Client: Which surface of the target, a DUF6916 family protein from an uncultured Litoreibacter species, does this nanobody cover?

The target sequence: MFDFEPDHFEQIIGQQVLVSDGQNQLTLIVEDVKIRDKGPATSSLGAPATPSGFRQSFSVGLRGPVDPILPDRVCQMELPRFGVHELFISPYSADDAGTYYEIVFA

The starting nanobody: QVQLVESGGGLVQAGGSLRLSCAASGIIVSDYIMAWYRQDPGKQRALVARIFKNGITMYDDSVKGRFTISRDNAKNTVHLQMNSLKPEDTAVYYCNARERGDIDNYWGQGTQVTVSS

Structure prediction before any mutation:
């Protein structure tokens, strides 16, 4: 498995990511990378985090169109520079400008 | 310590209605992304409905038009109004709370909904 680090996504802020569920494609734009100050979060009964070799958990924010809203799921994601990976995405917010998604790495 | 307690489940005939409640303590529901999930035996939990911090909602396609998620900030509760129930809606329903970037989610213990034909 590719070991993602915050630097990988910081290199592609503002660039497009193609997201595929096998039947449909949606384009998201990488908006930000956030590193948690509190150390690794523990996974238990919630949404899955993507495993990472980085010493702290981090999340990647992505913006999509207002509609449709993608549900929580593992999607194929074509990343500029880094190829195709299966990553869990989840919407965390929405407004009149778009729907905002995150990938959480732990 | 965070606690989510679901109530309102039970047995109902197809076409009927139920209203689920999720009472929260240790968090303020308006500060969290709140959701209802359901789980059939042997399957993973599946999202049913979500309410974002700003009040915008989303629904799984199988429940759109029949289920409504809502939030009562004064009582610190989240509800799921379930109308036109079908046998396929039979599941354990779980309340969930999370923050952006947090891989820890808070879960209730679940409440059983059984829809008889």
């Amino acid at each position: 498995m590719f070991d993602f680090e915050p630097d990988h996504f910081e290199q592609i802020i503002g660039q497009q990511v193609l997201v595929s569920d096998g039947q449909n494609q949606l384009t998201l734009i990488v908006e930000d990378v956030k590193i948690r100050d509190k150390g690794p979060a523990t996974s238990s009964l919630g949404a899955p985090a993507t495993p990472s070799g980085f010493r702290q958990s981090f999340s990647v924010g992505l913006r999509g169109p207002v509609d449709p809203i993608l549900p929580d799921r593992v999607c194929q994601m074509e990343l500029p520079r880094f190829g195709v990976h299966e990553l869990f995405i989840s919407p965390y917010s929405a407004d009149d400008a778009g729907t905002y998604y995150e990938i959480v790495f732990a | 310590q965070v606690q989510l307690v679901e109530s309102g489940g039970g047995l109902v005939q197809a076409g009927g209605s139920l209203r689920l409640s999720c009472a929260a303590s240790g968090i303020i529901v308006s500060d969290y992304i709140m959701a209802w999930y359901r789980q059939d035996p042997g399957k993973q939990r599946a999202l049913v409905a979500r309410i974002f911090k700003n009040g915008i909602t989303m629904y799984d396609d199988s429940v759109k038009g029949r289920f409504t998620i809502s939030r009562d900030n004064a009582k610190n509760t989240v509800h799921l109004q379930m109308n036109s129930l079908k046998p396929e809606d039979t599941a354990v329903y779980y309340c969930n709370a999370r923050e952006r970037g947090d891989i820890d989610n808070y879960w209730g213990q679940g409440t059983q909904v059984t829809v008889s034909s």

Consultant: It covers a face of strands and neighbouring loops, numbered sequentially along each chain. The binder's CDR2 lies over target Pro91 to Ala94 and reaches Asp72, while CDR3 meets a charged patch of target Asp32, Lys34, Arg36 and Glu102. The structures and the binding verdicts drawn from them are all computed, not measured.

Client: Could you check whether the binder swaps Gly101Leu/Ile103Leu give the target a stronger partner than the starting design?

Consultant: No, a weaker one is predicted. Leu101 rests against target Lys34, and Leu103 firms up a glancing contact with target Arg36 and Val104. However, the hydrogen bond from the Gly101 backbone to target Glu102 disappears, which may outweigh the added packing.

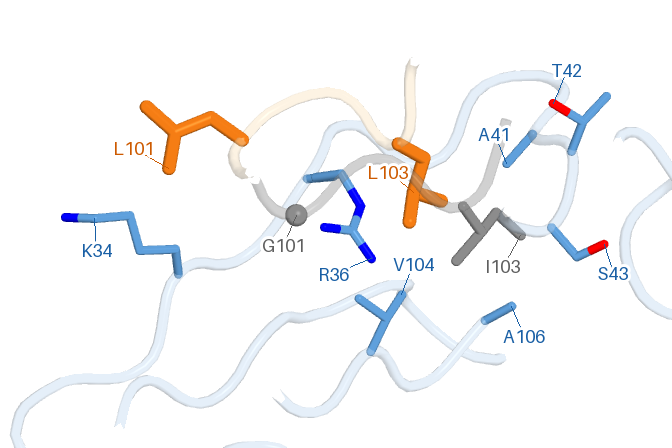
Gly101Leu/Ile103Leu near target Lys34, Arg36 and Val104, with old side chains gray, new ones orange and target residues blue. Throughout, dashed lines are the polar contacts of just the one model drawn; the description keeps to bonds found in a majority of the models.

Client: Would Arg100Tyr be considered an affinity-maturing change?

Consultant: No, it erodes predicted affinity. Arg100 forms a salt bridge with target Asp32 and a hydrogen bond with Tyr92. Tyrosine still touches Tyr92 and hydrogen-bonds to Asp32 and the Gly61 backbone, but it is neutral. The positive charge seems worth having, even beside target Lys34.

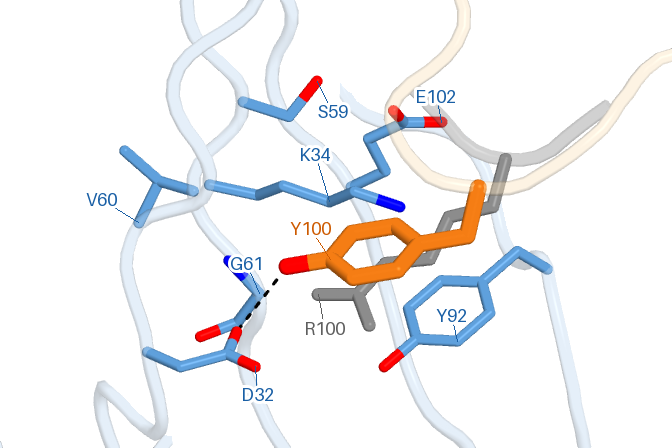
Arg100Tyr with target Asp32, Gly61, Tyr92 and Glu102.

Client: After Arg50His/Arg100Pro/Asp104Ser, does binding go down?

Consultant: Yes, predicted binding drops steeply, and the binder has no reliable placement. Asp104 has no stable contact to lose, but the arginines pair with target Asp72 and Asp32. Removing both salt bridges is a plausible cause, and proline may also distort CDR3.

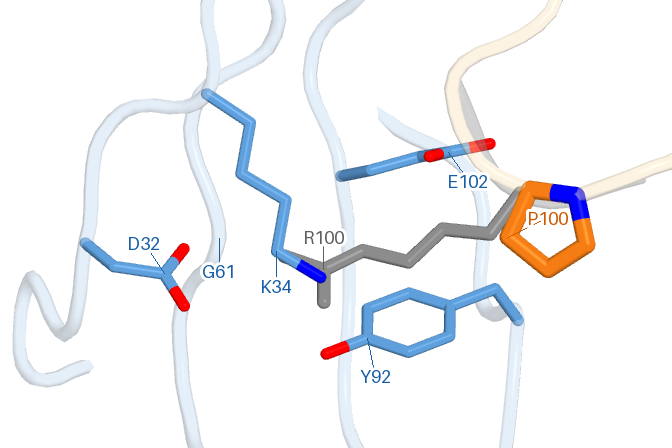
Arg100Pro with target Asp32, Lys34 and Tyr92.

Client: Suppose Phe52Glu is introduced. What happens to binding?

Consultant: It is predicted to weaken greatly, leaving no trustworthy pose. The Phe52 ring lies across target Pro91, Tyr92, Ser93 and Ala94. Glutamate probably suits this uncharged stretch poorly, since it offers no flat face and its charge is costly to bury.

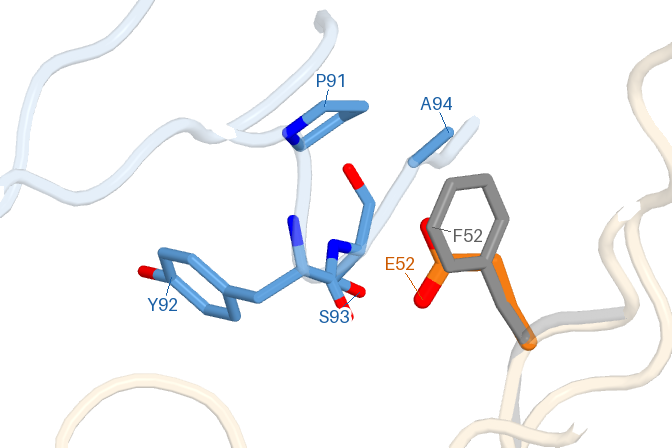
Phe52Glu laid onto the earlier design's pose, with target Pro91 to Ala94.

Client: Does the Asn54Arg/Asp104Tyr variant lose affinity?

Consultant: No, predicted affinity is roughly preserved. Position 54 trades a hydrogen bond to the target's Ala94 backbone for a salt bridge with Asp95, while Tyr104 finds no lasting partner. Binder Asp102 also loses its salt bridge to target Arg36, so gains and losses may cancel. The running best is still the starting design.

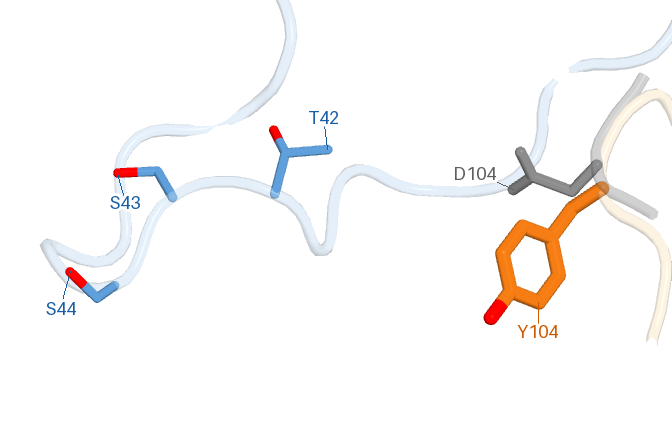
Asp104Tyr with target Thr42, Ser43 and Ser44.

Client: Does Ile56Arg/Asp102Ile give the target a stronger partner than the running best?

Consultant: Yes, a stronger one in the predictions, and both swaps carry forward. Ile56 touches only target Ala94, whereas the longer arginine also reaches Asp95 and forms a salt bridge with Asp96. Ile102 lies against target Arg36 in place of pairing with its charge. Either swap could supply the gain.

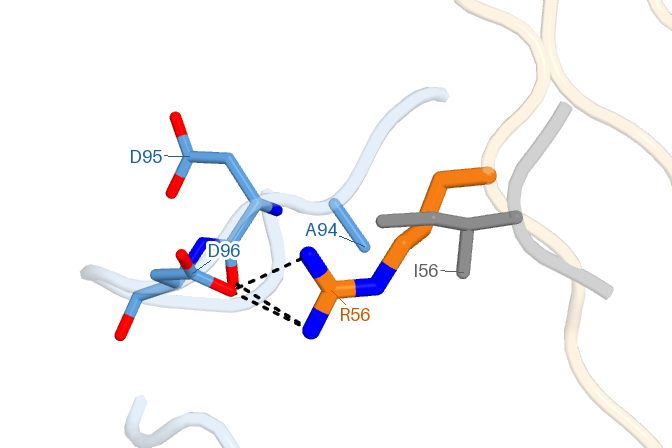
Ile56Arg with target Ala94, Asp95 and Asp96.

Client: Would Ile33Val count as affinity-maturing?

Consultant: No, it erodes predicted affinity severely. Ile33 in CDR1 sits against target Tyr92, and valine, a carbon shorter, only grazes it. Binder Arg56 also moves from target Asp95 and Asp96 to Val66 and Asp67, suggesting that this small hydrophobic contact helps seat the whole binder.

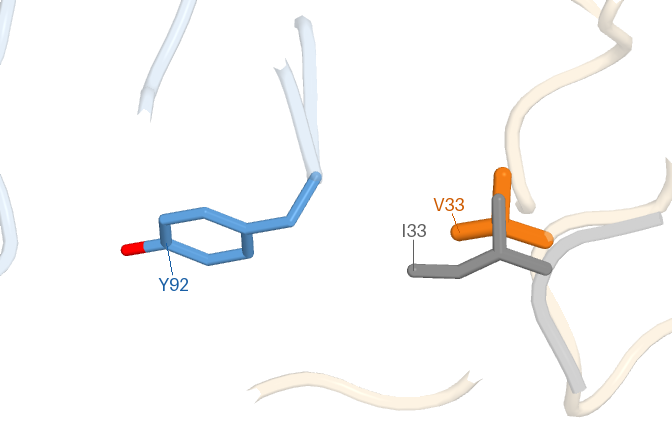
Ile33Val beside target Tyr92.

Client: With Arg50Lys, does binding go down?

Consultant: No, predicted binding goes up instead, and Lys50 joins the running best. Lysine keeps the salt bridge to target Asp72 and adds hydrogen bonds to Ser90 and the Pro91 backbone, although binder Arg98 gives up its own bond to Pro91. The compact amine seems to fit among these oxygens better than arginine's broad tip.

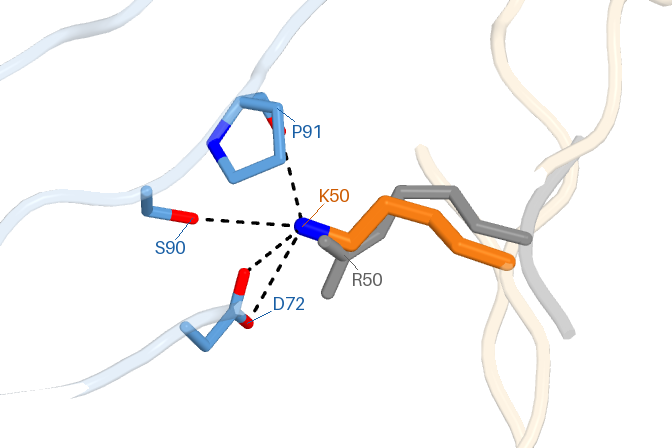
Arg50Lys with target Asp72, Ser90 and Pro91.

Client: What would happen if the next step introduces Arg56Tyr/Ile103Ala/Asn105Ser?

Consultant: Binding is expected to improve, and all three swaps are kept. Tyr56 lies on target Ala94 and Asp95 and hydrogen-bonds to Asp96, replacing the salt bridge. Ala103 loosens the contact with target Ala106, and position 105 has no steady partner either way. Tyrosine is the likeliest contributor, though this step doesn't isolate it.

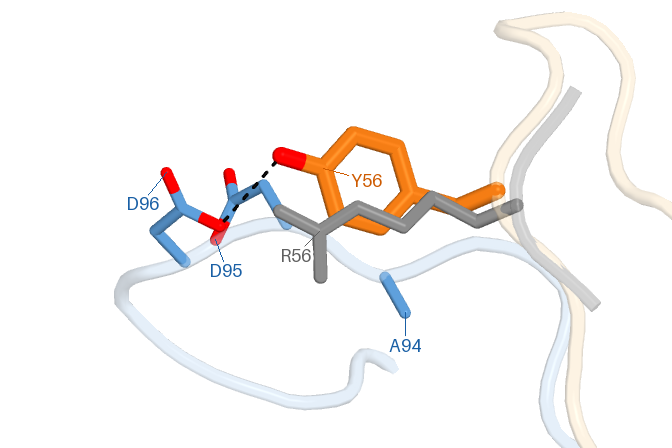
Arg56Tyr with target Ala94, Asp95 and Asp96.

Client: Does Phe52Tyr/Asn54Leu cost affinity?

Consultant: Yes, a great deal of predicted affinity is lost. Tyr52 covers the same target stretch as phenylalanine, but Leu54 cannot keep the hydrogen bond to the Ala94 backbone, and binder Met58 comes off target Pro91. Those losses may explain it, though the added hydroxyl could also be unwelcome.

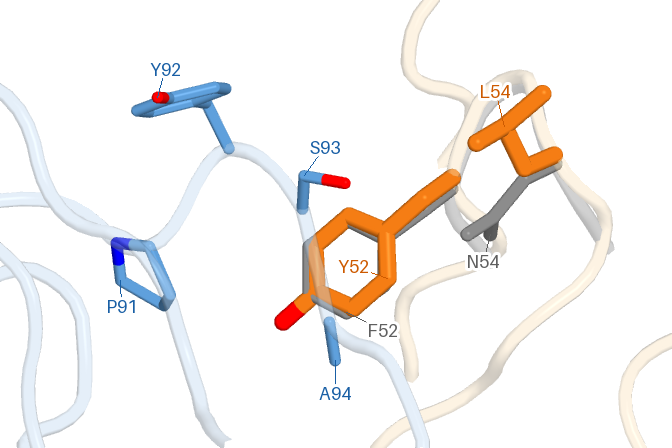
Phe52Tyr/Asn54Leu with target Pro91 to Ala94.

Client: Could you check whether Tyr56Phe/Gly101Lys makes a stronger partner than the running best?

Consultant: No, the modelled partner is weaker. Phe56 keeps the packing but has no hydroxyl for target Asp96. Lys101 retains the backbone bond to target Glu102 and leans on Lys34 and Ser59, while neighbouring Arg100 loses its salt bridge to target Asp32. Either lost polar contact could be responsible.

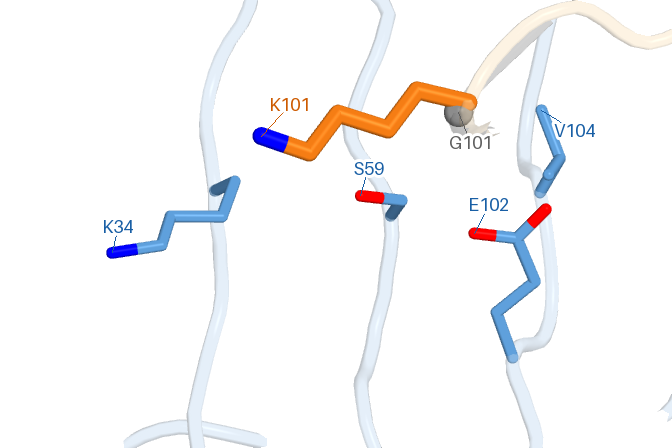
Gly101Lys with target Lys34, Ser59 and Glu102.

Client: Would Asn54Gln/Arg100Ile/Gly101His mature affinity?

Consultant: No, computed affinity erodes sharply. Gln54 bonds to target Ser93 instead of Ala94. In the running best, Arg100 pairs with both target Asp32 and Glu102, whereas isoleucine keeps only the packing on Tyr92. His101 adds contacts, including hydrogen bonds to target Arg36 and Glu102, but these apparently cannot compensate.

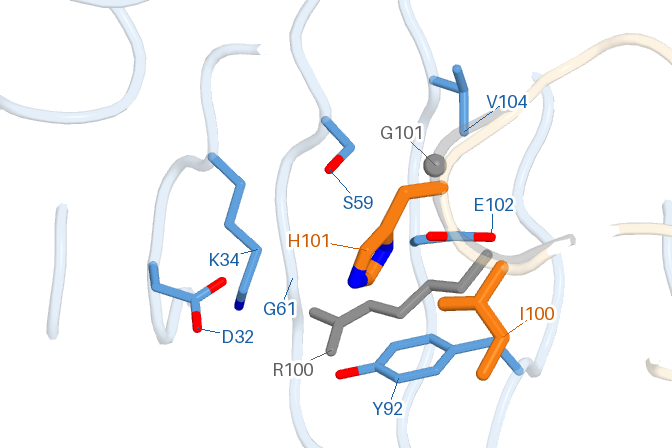
Arg100Ile/Gly101His with target Asp32, Lys34, Tyr92 and Glu102.

Client: After Arg100Trp alone, does binding go down?

Consultant: Yes, the predicted fall is large. Tryptophan lies against target Lys34 and Tyr92 and hydrogen-bonds to Glu102, but both salt bridges and the hydrogen bond to Tyr92 go. Binder Ile102 also leaves target Arg36. As with tyrosine, an aromatic ring seems a poor substitute for charge here.

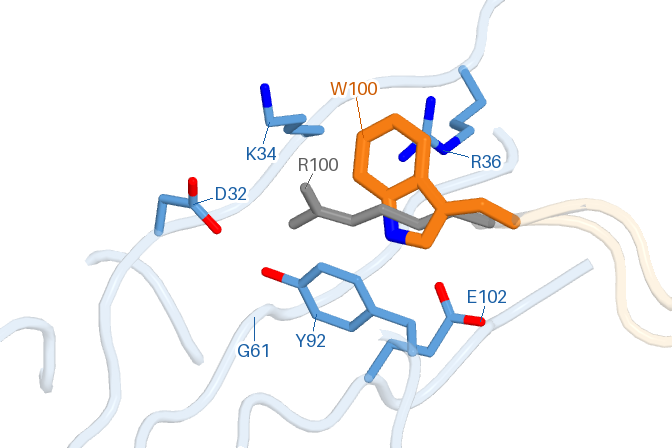
Arg100Trp with target Asp32, Lys34, Tyr92 and Glu102.

Client: Suppose Lys50Arg/Tyr56Val/Ile102Asp goes in. How does binding respond?

Consultant: It is predicted to weaken. Arg50 holds target Asp72 but drops the bonds to Ser90 and Pro91, and Val56 reaches only Ala94. Asp102 regains its salt bridge with target Arg36, evidently without offsetting the losses. This agrees with the earlier preference for lysine, though the cost may be shared.

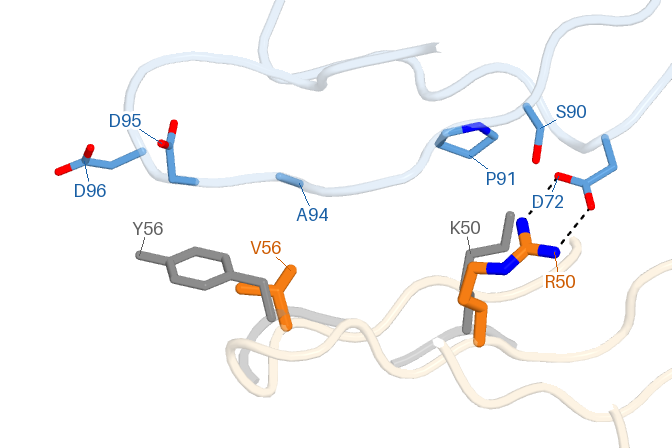
Lys50Arg/Tyr56Val with target Asp72, Ser90, Pro91 and Ala94 to Asp96.

Client: Does Asn54Arg on its own lose affinity?

Consultant: Yes, predicted affinity is lost. The hydrogen bond to the target's Ala94 backbone goes, and arginine finds no stable replacement. In the earlier, roughly neutral step it reaches target Asp95. Binder Tyr56 now rests on that residue and may be in the way, so a swap's effect can depend on its neighbours.

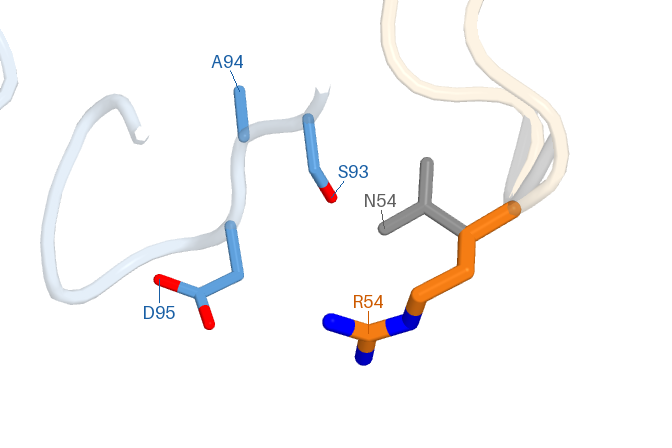
Asn54Arg with target Ser93, Ala94 and Asp95.

Client: Does Phe52Pro/Arg98Glu give the target a stronger partner?

Consultant: No, a far weaker one is predicted. Pro52 touches only Ser93 of the target stretch that phenylalanine covers. Glu98 replaces a salt bridge to target Glu102 with a negative charge close to both Glu102 and Asp72. Lost packing and repulsion probably both contribute.

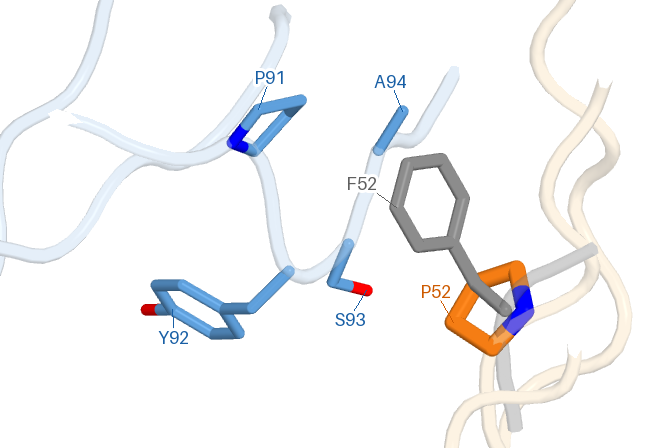
Phe52Pro with target Pro91 to Ala94.

Client: Would Lys50Asn/Phe52Thr/Ile102Leu be an affinity-maturing change?

Consultant: No, it erodes predicted affinity heavily. Asn50 loses the links to target Asp72 and Ser90 and merely brushes Pro91, while Thr52 touches only Ser93. Leu102 meets target Arg36 much as isoleucine does, so the shortened CDR2 side chains are the likelier cause.

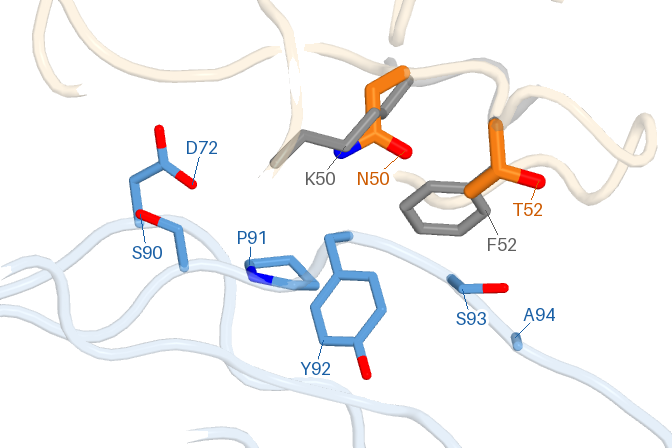
Lys50Asn/Phe52Thr with target Asp72 and Ser90 to Ala94.

Client: Which design comes out best overall?

Consultant: The one carrying Arg50Lys/Ile56Tyr/Asp102Ile/Ile103Ala/Asn105Ser. It is predicted to bind far better than the start, with a confidently modelled interface.

Its sequence: QVQLVESGGGLVQAGGSLRLSCAASGIIVSDYIMAWYRQDPGKQRALVAKIFKNGYTMYDDSVKGRFTISRDNAKNTVHLQMNSLKPEDTAVYYCNARERGIADSYWGQGTQVTVSS

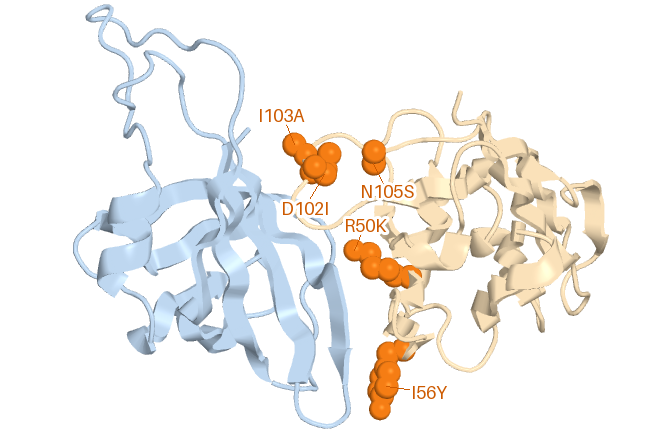
The final complex, with the target pale blue, the binder pale orange and side chains that differ from the start as orange spheres.

Client: So what does this target want from a binder?

Consultant: The predictions favor a hydrophobic centre with well-placed polar groups around it. Binder Phe52 covers target Pro91 to Ala94, Ile33 meets Tyr92, and Met58 rests on Ile69 and Pro91. The target's acidic residues appear to want positive partners: Lys50 for Asp72, Arg98 for Glu102, and Arg100 for both Asp32 and Glu102.

At the edge, the favored choices are Asn54, bonding to the target's Ala94 backbone, and Tyr56, which packs while reaching Asp96. Binder Ile102 shows that a hydrophobic side chain can serve against target Arg36. Gly101 is safest left alone, though its replacements always come with other swaps, and binder positions 103 to 105 offer little contact.

The predictions argue against shortening position 33, giving up the ring at 52, replacing Asn54, removing the positive charge at 50 or 100, and putting an acid at 98. New contacts do not reliably make up for losing these.